Mutations in an antibody Fv modelled against ZapA

The target was the bacterial cell division protein ZapA: MSIMQKPIEVTILGQKFVIKSDSDESYVREVAAFVDQKMNDVLQKTKSVSNLNVAILSAMNIADEYFSYKKKKDQSVQAVEKKIGEMIELVDLHL

The starting Fv, with its heavy chain (HC) and light chain (LC) each numbered sequentially, was: VH: QVQLVQSGAEVKKPGASVKVSCKASGYPFSFYPIHWVRQAPGQRLEWMGDILPHDGDTGYNQKFKGRVTITRDTSASTAYMELSSLRSEDTAVYYCAREFTGGSVSWGQGTLVTVSS VL: DIVMTQSPLSLPVTPGEPASISCRSRQSLLTFLGIARLAWYLQKPGQSPQLLIYKGSDRASGVPDRFSGSGSGTDFTLKISRVEAEDVGVYYCFQSLYFPDTFGGGTKLEIK

Computed backbone of the complex, before any changes:
Amino acid sequence: MSIMQKPIEVTILGQKFVIKSDSDESYVREVAAFVDQKMNDVLQKTKSVSNLNVAILSAMNIADEYFSYKKKKDQSVQAVEKKIGEMIELVDLHL
Amino acid sequence: QVQLVQSGAEVKKPGASVKVSCKASGYPFSFYPIHWVRQAPGQRLEWMGDILPHDGDTGYNQKFKGRVTITRDTSASTAYMELSSLRSEDTAVYYCAREFTGGSVSWGQGTLVTVSS
Amino acid sequence: DIVMTQSPLSLPVTPGEPASISCRSRQSLLTFLGIARLAWYLQKPGQSPQLLIYKGSDRASGVPDRFSGSGSGTDFTLKISRVEAEDVGVYYCFQSLYFPDTFGGGTKLEIK
Repeated sequence: MSIMQKPIEVTILGQKFVIKSDSDESYVREVAAFVDQKMNDVLQKTKSVSNLNVAILSAMNIADEYFSYKKKKDQSVQAVEKKIGEMIELVDLHL
Repeated sequence: QVQLVQSGAEVKKPGASVKVSCKASGYPFSFYPIHWVRQAPGQRLEWMGDILPHDGDTGYNQKFKGRVTITRDTSASTAYMELSSLRSEDTAVYYCAREFTGGSVSWGQGTLVTVSS
Repeated sequence: DIVMTQSPLSLPVTPGEPASISCRSRQSLLTFLGIARLAWYLQKPGQSPQLLIYKGSDRASGVPDRFSGSGSGTDFTLKISRVEAEDVGVYYCFQSLYFPDTFGGGTKLEIK
């Protein structure tokens, strides 16, 4: 069985790429635009470095943002769970 | 250009709810967090919560004790903040802001919500 | 909640002179890669806040180079090398590493 994948042309750091995906075209273009913006921010801050170094630094930044976001999200969930537990205990004491 | 356009000012009575919209344009909406921040008259900025539009994942400041609900409509590139059980101290300007790499680079114009009896 | 302590609360400055604003936290604001989740905003009178500095020291697009940010994991400084009239407003630091996100108390910069 084969899955039909549509070729989608995107531009990242002024370079054209063809991405074959069975995802919605607008989603693929949003991902590409996101990556392009992250790379351009790095390029602007680190002028006179190679495109390879820009890509590596951008990948590191994206990974750091992702793991930091997940850690903060876990803190948020734990805070809500603790608060609910305290409220349940208080209700039990007054029954 | 990146723009965040908020819905207009609202006057509400205590106990009511308000829902502020924030329409975004000029960037890939799904992948950047939207923050909601308020400022009561003469007071500091106060963080209310955020949403990642891609999956709808939210974080809420517990100061609001579950009165805040943040949602989005990705097809309309619009985020929403609803604050229920309004009190007079909820009178403030409410801002949405789009985060980019650890900073909110674009801010809405603000929405004044006045809560009075 | 992480308290962000700003000083001074009020900062009158003569045009053309430097200004410095401090922001402190009790816990490090660095990610495991050593990247600061610390931003500086300016709110000019009657306007929405605008980003000046992110990641502790990176200038946002369009921000003049007279603005600079520096700092360690717990102590951060915003400097203005030469204050101009359009720099008047309230400056806020903001951390986004620990839940909930928190602002500093603000520093009102005024021309004297």

All structures and binding outcomes below were computed, not measured.

1. The first mutant carried HC P28→D, in CDR-H1, where the proline lay against E30, A33, F34 and Q37 of a ZapA helix. With this mutation in place, ZapA was predicted to be engaged far more weakly than by the starting design, which remained the working design. No reliable pose emerged. Aspartate probably put a repelling charge beside ZapA E30 and suited the nonpolar A33 and F34 poorly.

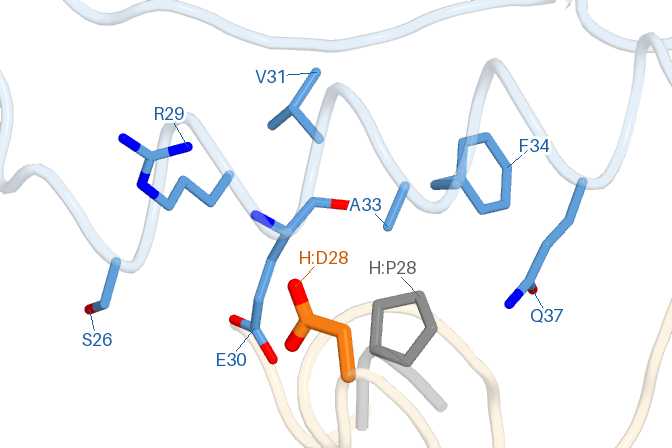
HC P28→D, overlaid on the earlier pose near ZapA E30, A33, F34 and Q37, with the old side chain gray, the new one orange and target residues blue. In every panel, a dashed line is a polar contact in that particular model; the text follows the consensus of the predictions, so the two can differ.

2. LC T31→G was paired with LC F99→W. The CDR-L1 threonine hydrogen-bonded to ZapA D64, while the CDR-L3 phenylalanine rested on ZapA Q75 and S76, its backbone bonding to Q75. Predicted binding went down, and the pair was discarded. Glycine made no stable contact, tryptophan only grazed ZapA K72, and LC Y54 lost its bond to ZapA D41. New HC salt bridges to ZapA K70 evidently did not compensate. The missing hydroxyl or the larger ring could have been responsible.

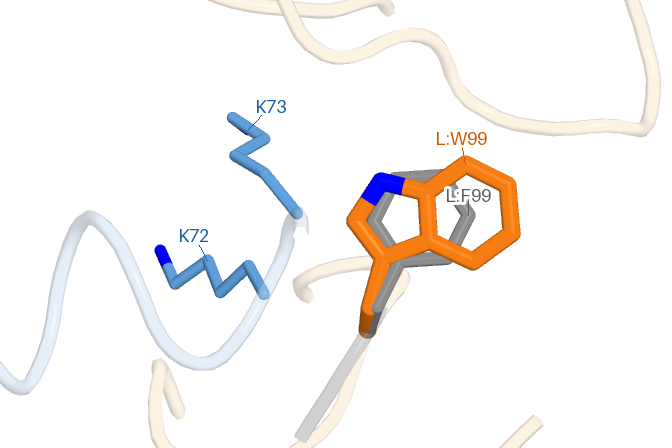
LC F99→W near ZapA K72 and K73, with the old binder overlaid on the new pose.

3. HC S30→A and LC L97→F altered a CDR-H1 serine that hydrogen-bonded to ZapA E30 and a CDR-L3 leucine that brushed ZapA K72 and Q75. In this mutant, the modelled interaction was disfavoured, and neither mutation was kept. The complex could not be placed with confidence. Alanine cannot replace serine's side-chain hydrogen bond, but the phenylalanine may also have contributed.

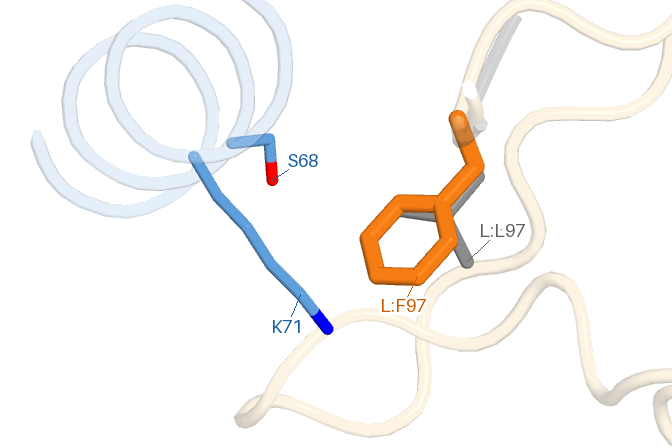
LC L97→F beside ZapA S68 and K71.

4. LC F32→W enlarged a CDR-L1 ring that had only marginal contact with ZapA D64. The mutation appeared neutral for predicted binding and was not adopted. Tryptophan hydrogen-bonded to D64 and lay against ZapA F67, while HC P28 lost touch with ZapA F34. The gains and the loss may have offset each other.

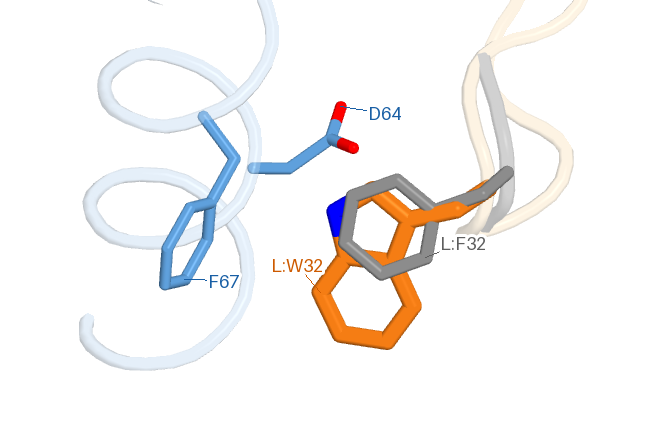
LC F32→W with ZapA D64 and F67.

5. LC F99→L replaced the ring resting on ZapA Q75 and S76. With leucine in place, ZapA was predicted to be engaged better, and this mutant became the working design. Leucine packed against ZapA K72 instead, and HC Y32 settled onto ZapA Q37, although HC P28 left F34. A smaller aliphatic side chain may fit the hydrocarbon stem of the lysine better than an aromatic ring does.

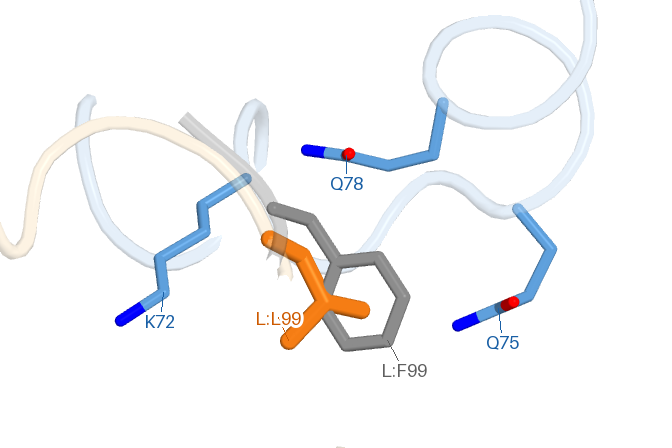
LC F99→L near ZapA K72, Q75 and Q78, with the old binder overlaid on the new pose.

6. HC T101→N changed a CDR-H3 residue that hydrogen-bonded to ZapA E65. Predicted binding stayed about level, and threonine was retained. Asparagine, whose amide both donates and accepts hydrogen bonds, turned to ZapA K38 and D41, while HC Y32 lost its packing on Q37. The exchange of polar partners seemed roughly even.

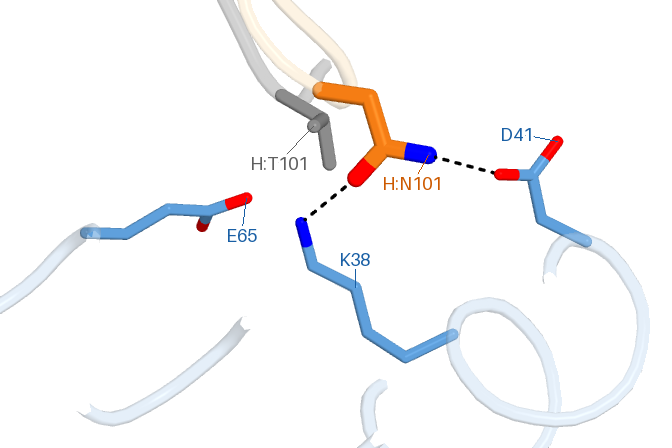
HC T101→N among ZapA K38, D41 and E65.

7. HC F29→V was combined with LC T31→I. The backbone of the CDR-H1 phenylalanine bonded to ZapA E30, and the threonine bonded to ZapA D64. The modelled interaction was strongly disfavoured, and the pair was rejected. No dependable pose was found. Isoleucine offers a carboxylate no hydrogen bond, and valine may have supported the HC loop less well, but the two effects were not separated.

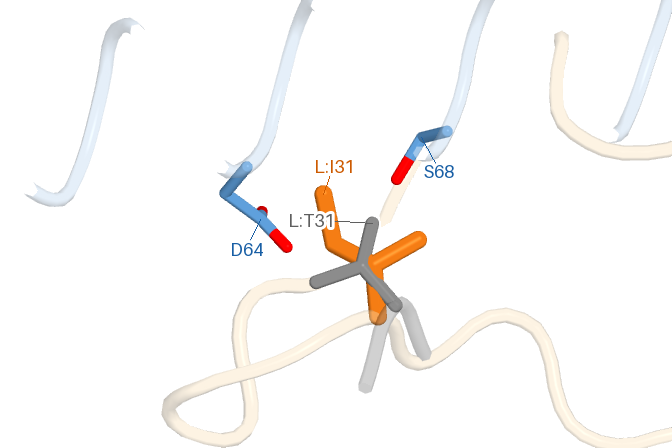
LC T31→I near ZapA D64 and S68, overlaid on the earlier pose.

8. HC Y32→K and HC D57→A replaced a CDR-H1 tyrosine, which lay on ZapA F34 and Q37 and bonded to the latter, and a CDR-H2 aspartate bonded to ZapA Y69. Together they were a large loss for predicted binding and were dropped. Lysine still bonded to Q37 but lacked the ring's packing, and alanine held Y69 through its backbone. HC P28 and R98 also released Q37, and HC F100 left ZapA D41. A general loosening along this helix was a plausible cause, though neither mutation was tested alone.

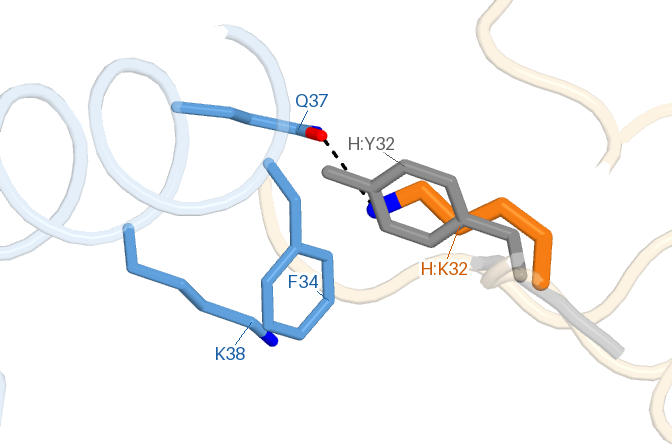
HC Y32→K with ZapA F34, Q37 and K38.

9. HC S30→R and HC P33→F both fell in CDR-H1, where the serine bonded to ZapA E30 and the proline had no lasting target contact. With both in place, ZapA was predicted to be engaged better, and both entered the working design. Arginine formed salt bridges with ZapA D24 and E30, hydrogen-bonded to S26 and lay along Y27. Phenylalanine reached ZapA Y69. A long cation suits that acidic patch and a ring suits the tyrosine, so either or both may have helped.

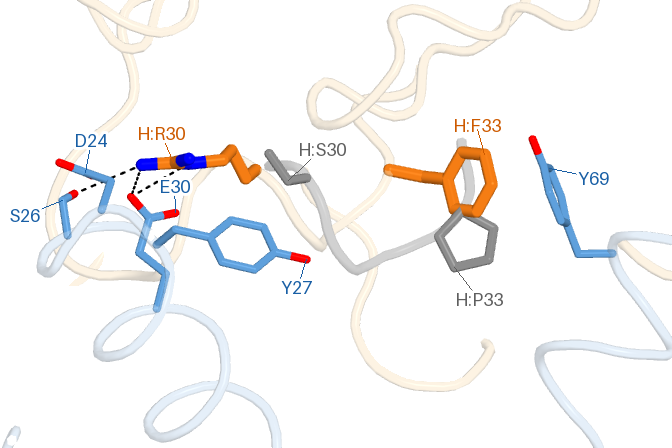
HC S30→R and HC P33→F with ZapA D24, S26, Y27, E30 and Y69.

10. HC F31→L accompanied LC L33→K. The CDR-H1 ring covered ZapA Y27, E30, V31 and F34, and the CDR-L1 leucine lay on ZapA M60 and D64. Predicted binding fell sharply, and the working design stood. The new leucine did not reach ZapA Y27, and neighbouring HC R30 lost D24 and S26. Lysine kept the old packing and added a bond to ZapA N61. The contacts pointed toward the missing ring, although a charge beside M60 could also have been costly.

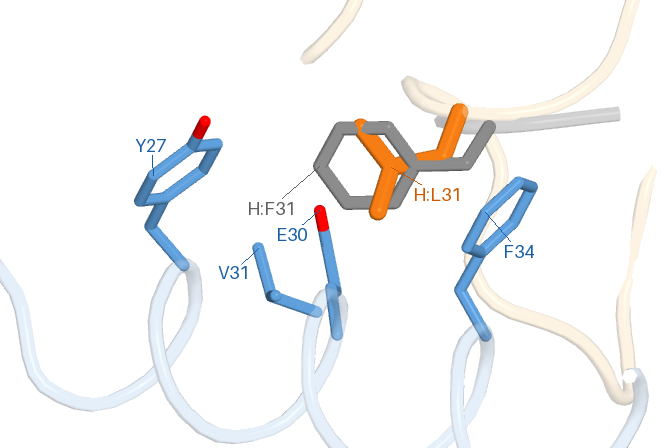
HC F31→L against ZapA Y27, E30, V31 and F34.

11. HC R98→N shortened a CDR-H3 side chain that hydrogen-bonded to ZapA Q37. The modelled interaction was disfavoured, so arginine stayed. Asparagine made no steady contact, HC F100 lost ZapA K38 and D41, and HC T101 lost E65. Arginine therefore seemed to help position the rest of the loop as well as reach the target.

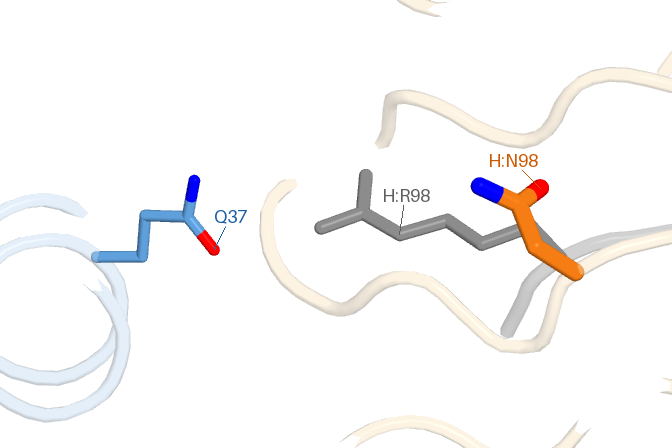
HC R98→N near ZapA Q37.

12. HC F31→N put a small polar residue in place of the ring spanning ZapA Y27, E30, V31 and F34. This was a large loss for predicted binding and was not kept. The model gave no trustworthy pose. Together with mutant 10, the result suggested that this largely hydrophobic patch needs a broad aromatic side chain.

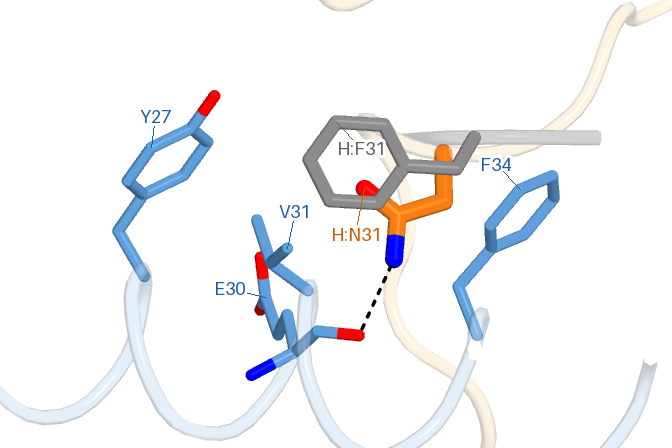
HC F31→N with ZapA Y27, E30, V31 and F34.

13. HC R30→K kept the positive charge of the residue that paired with ZapA D24 and E30 and contacted S26 and Y27. With lysine in place, ZapA was predicted to be engaged less well, and arginine was retained. Lysine merely skimmed Y27 and E30, forming no salt bridge. Charge alone was apparently insufficient without arginine's reach and its flat guanidinium group, which can bond in several directions.

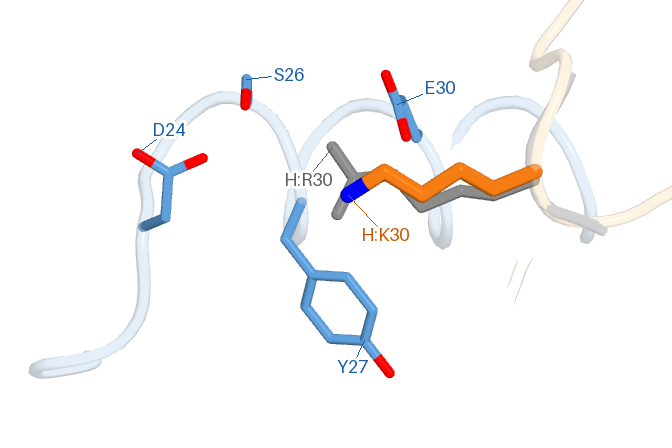
HC R30→K near ZapA D24, S26, Y27 and E30.

14. HC P28→S was tested with LC F32→W. The proline now lay on ZapA E30, A33 and Q37, and the phenylalanine lightly touched D64. Predicted binding held about steady, and neither mutation was carried forward. Serine contacted only E30, and tryptophan did not repeat its earlier bond to D64. Proline thus seemed dispensable, which fitted charge as the problem in mutant 1.

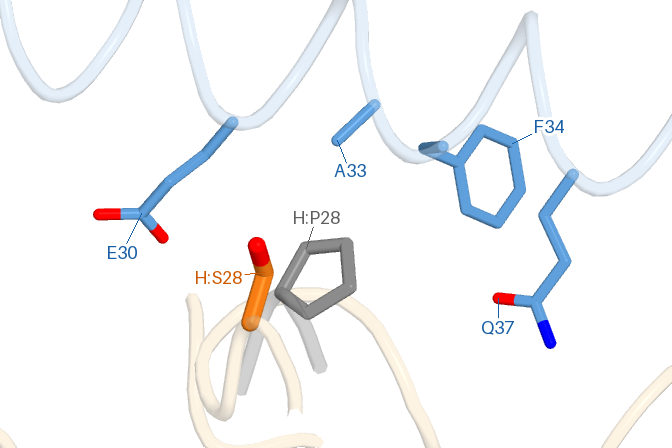
HC P28→S beside ZapA E30, A33, F34 and Q37.

15. HC Y27→F and LC D101→S changed a CDR-H1 tyrosine that grazed ZapA Q37 and a CDR-L3 aspartate salt-bridged to ZapA K72. The modelled interaction was disfavoured, and the pair was set aside. Serine kept only a hydrogen bond to K72, phenylalanine had no stable contact, and HC R30 lost D24. Giving up the charge pair was a likely cost, but removing the tyrosine hydroxyl may also have disturbed CDR-H1.

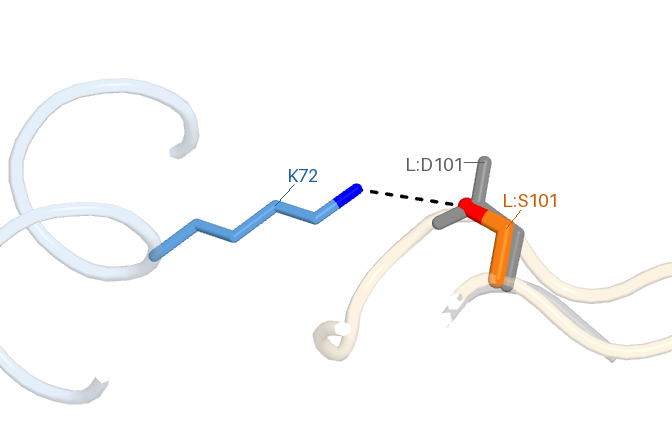
LC D101→S with ZapA K72.

16. HC P28→Y was combined with HC T101→N, replacing the proline on ZapA E30, A33 and Q37 and the threonine bonded to E65. The pair was a gain for predicted binding and joined the working design. Tyrosine lay on E30 and A33, and asparagine again bonded to ZapA K38 and D41, while HC R98 released Q37. Asparagine alone had been neutral, hinting at a benefit from the broad, uncharged ring, but that test used an earlier background. The contacts did not clearly explain the gain.

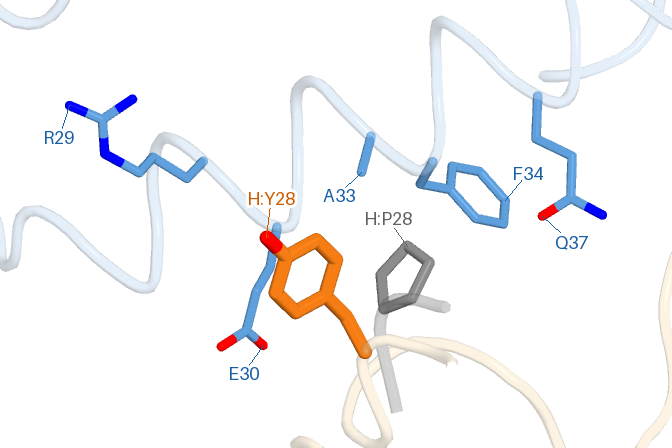
HC P28→Y with ZapA R29, E30, A33, F34 and Q37.

17. LC L33→M and LC D58→S altered the leucine on ZapA M60 and D64 and a CDR-L2 aspartate resting against ZapA K45. With both in place, ZapA was predicted to be engaged about as well as before, and the working design was unchanged. Methionine preserved the packing, though not the backbone bond to D64, and serine only brushed K45. Similar hydrophobic bulk probably sufficed at LC 33, and the aspartate seemed to contribute little.

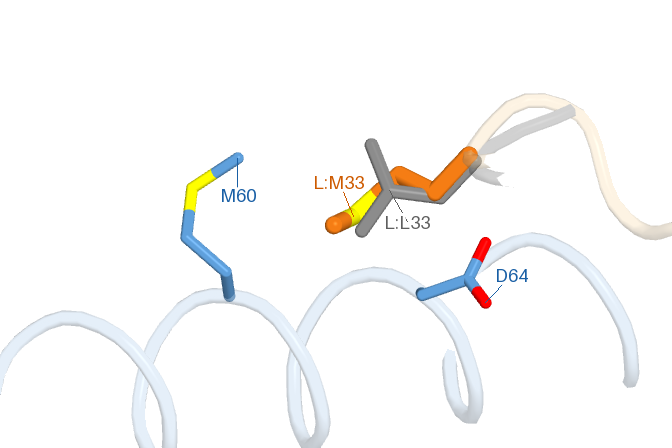
LC L33→M against ZapA M60 and D64.

The best design was mutant 16, which carried HC P28→Y, S30→R, P33→F and T101→N with LC F99→L. It had a confidently modelled interface and was predicted to bind far better than the starting Fv.

Its sequence was: VH: QVQLVQSGAEVKKPGASVKVSCKASGYYFRFYFIHWVRQAPGQRLEWMGDILPHDGDTGYNQKFKGRVTITRDTSASTAYMELSSLRSEDTAVYYCAREFNGGSVSWGQGTLVTVSS VL: DIVMTQSPLSLPVTPGEPASISCRSRQSLLTFLGIARLAWYLQKPGQSPQLLIYKGSDRASGVPDRFSGSGSGTDFTLKISRVEAEDVGVYYCFQSLYLPDTFGGGTKLEIK

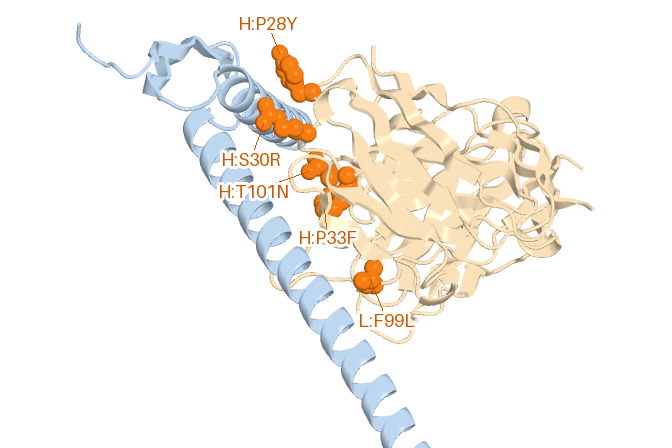
The final complex, with ZapA pale blue, the Fv pale orange and side chains that differ from the start shown as orange spheres.

Overall, the predictions favoured a binder anchored by CDR-H1 on the ZapA helix running from S26 to K45. The clearest preferences were phenylalanine at HC 31 over ZapA Y27, V31 and F34, and arginine at HC 30 for ZapA D24 and E30. They also favoured an uncharged residue at HC 28, arginine at HC 98 and leucine at LC 99 against ZapA K72. Paired mutations gave more tentative support to aromatic rings at HC 28, 32 and 33, a hydroxyl at LC 31 for ZapA D64, a nonpolar residue at LC 33 for M60, and an acid at LC 101 for K72. HC 101 accepted threonine or asparagine, and LC 32 either ring tested. The changes to avoid, on these predictions, were an acid beside ZapA E30, smaller or polar replacements for the CDR-H1 rings, and shorter substitutes for the arginines at HC 30 and 98.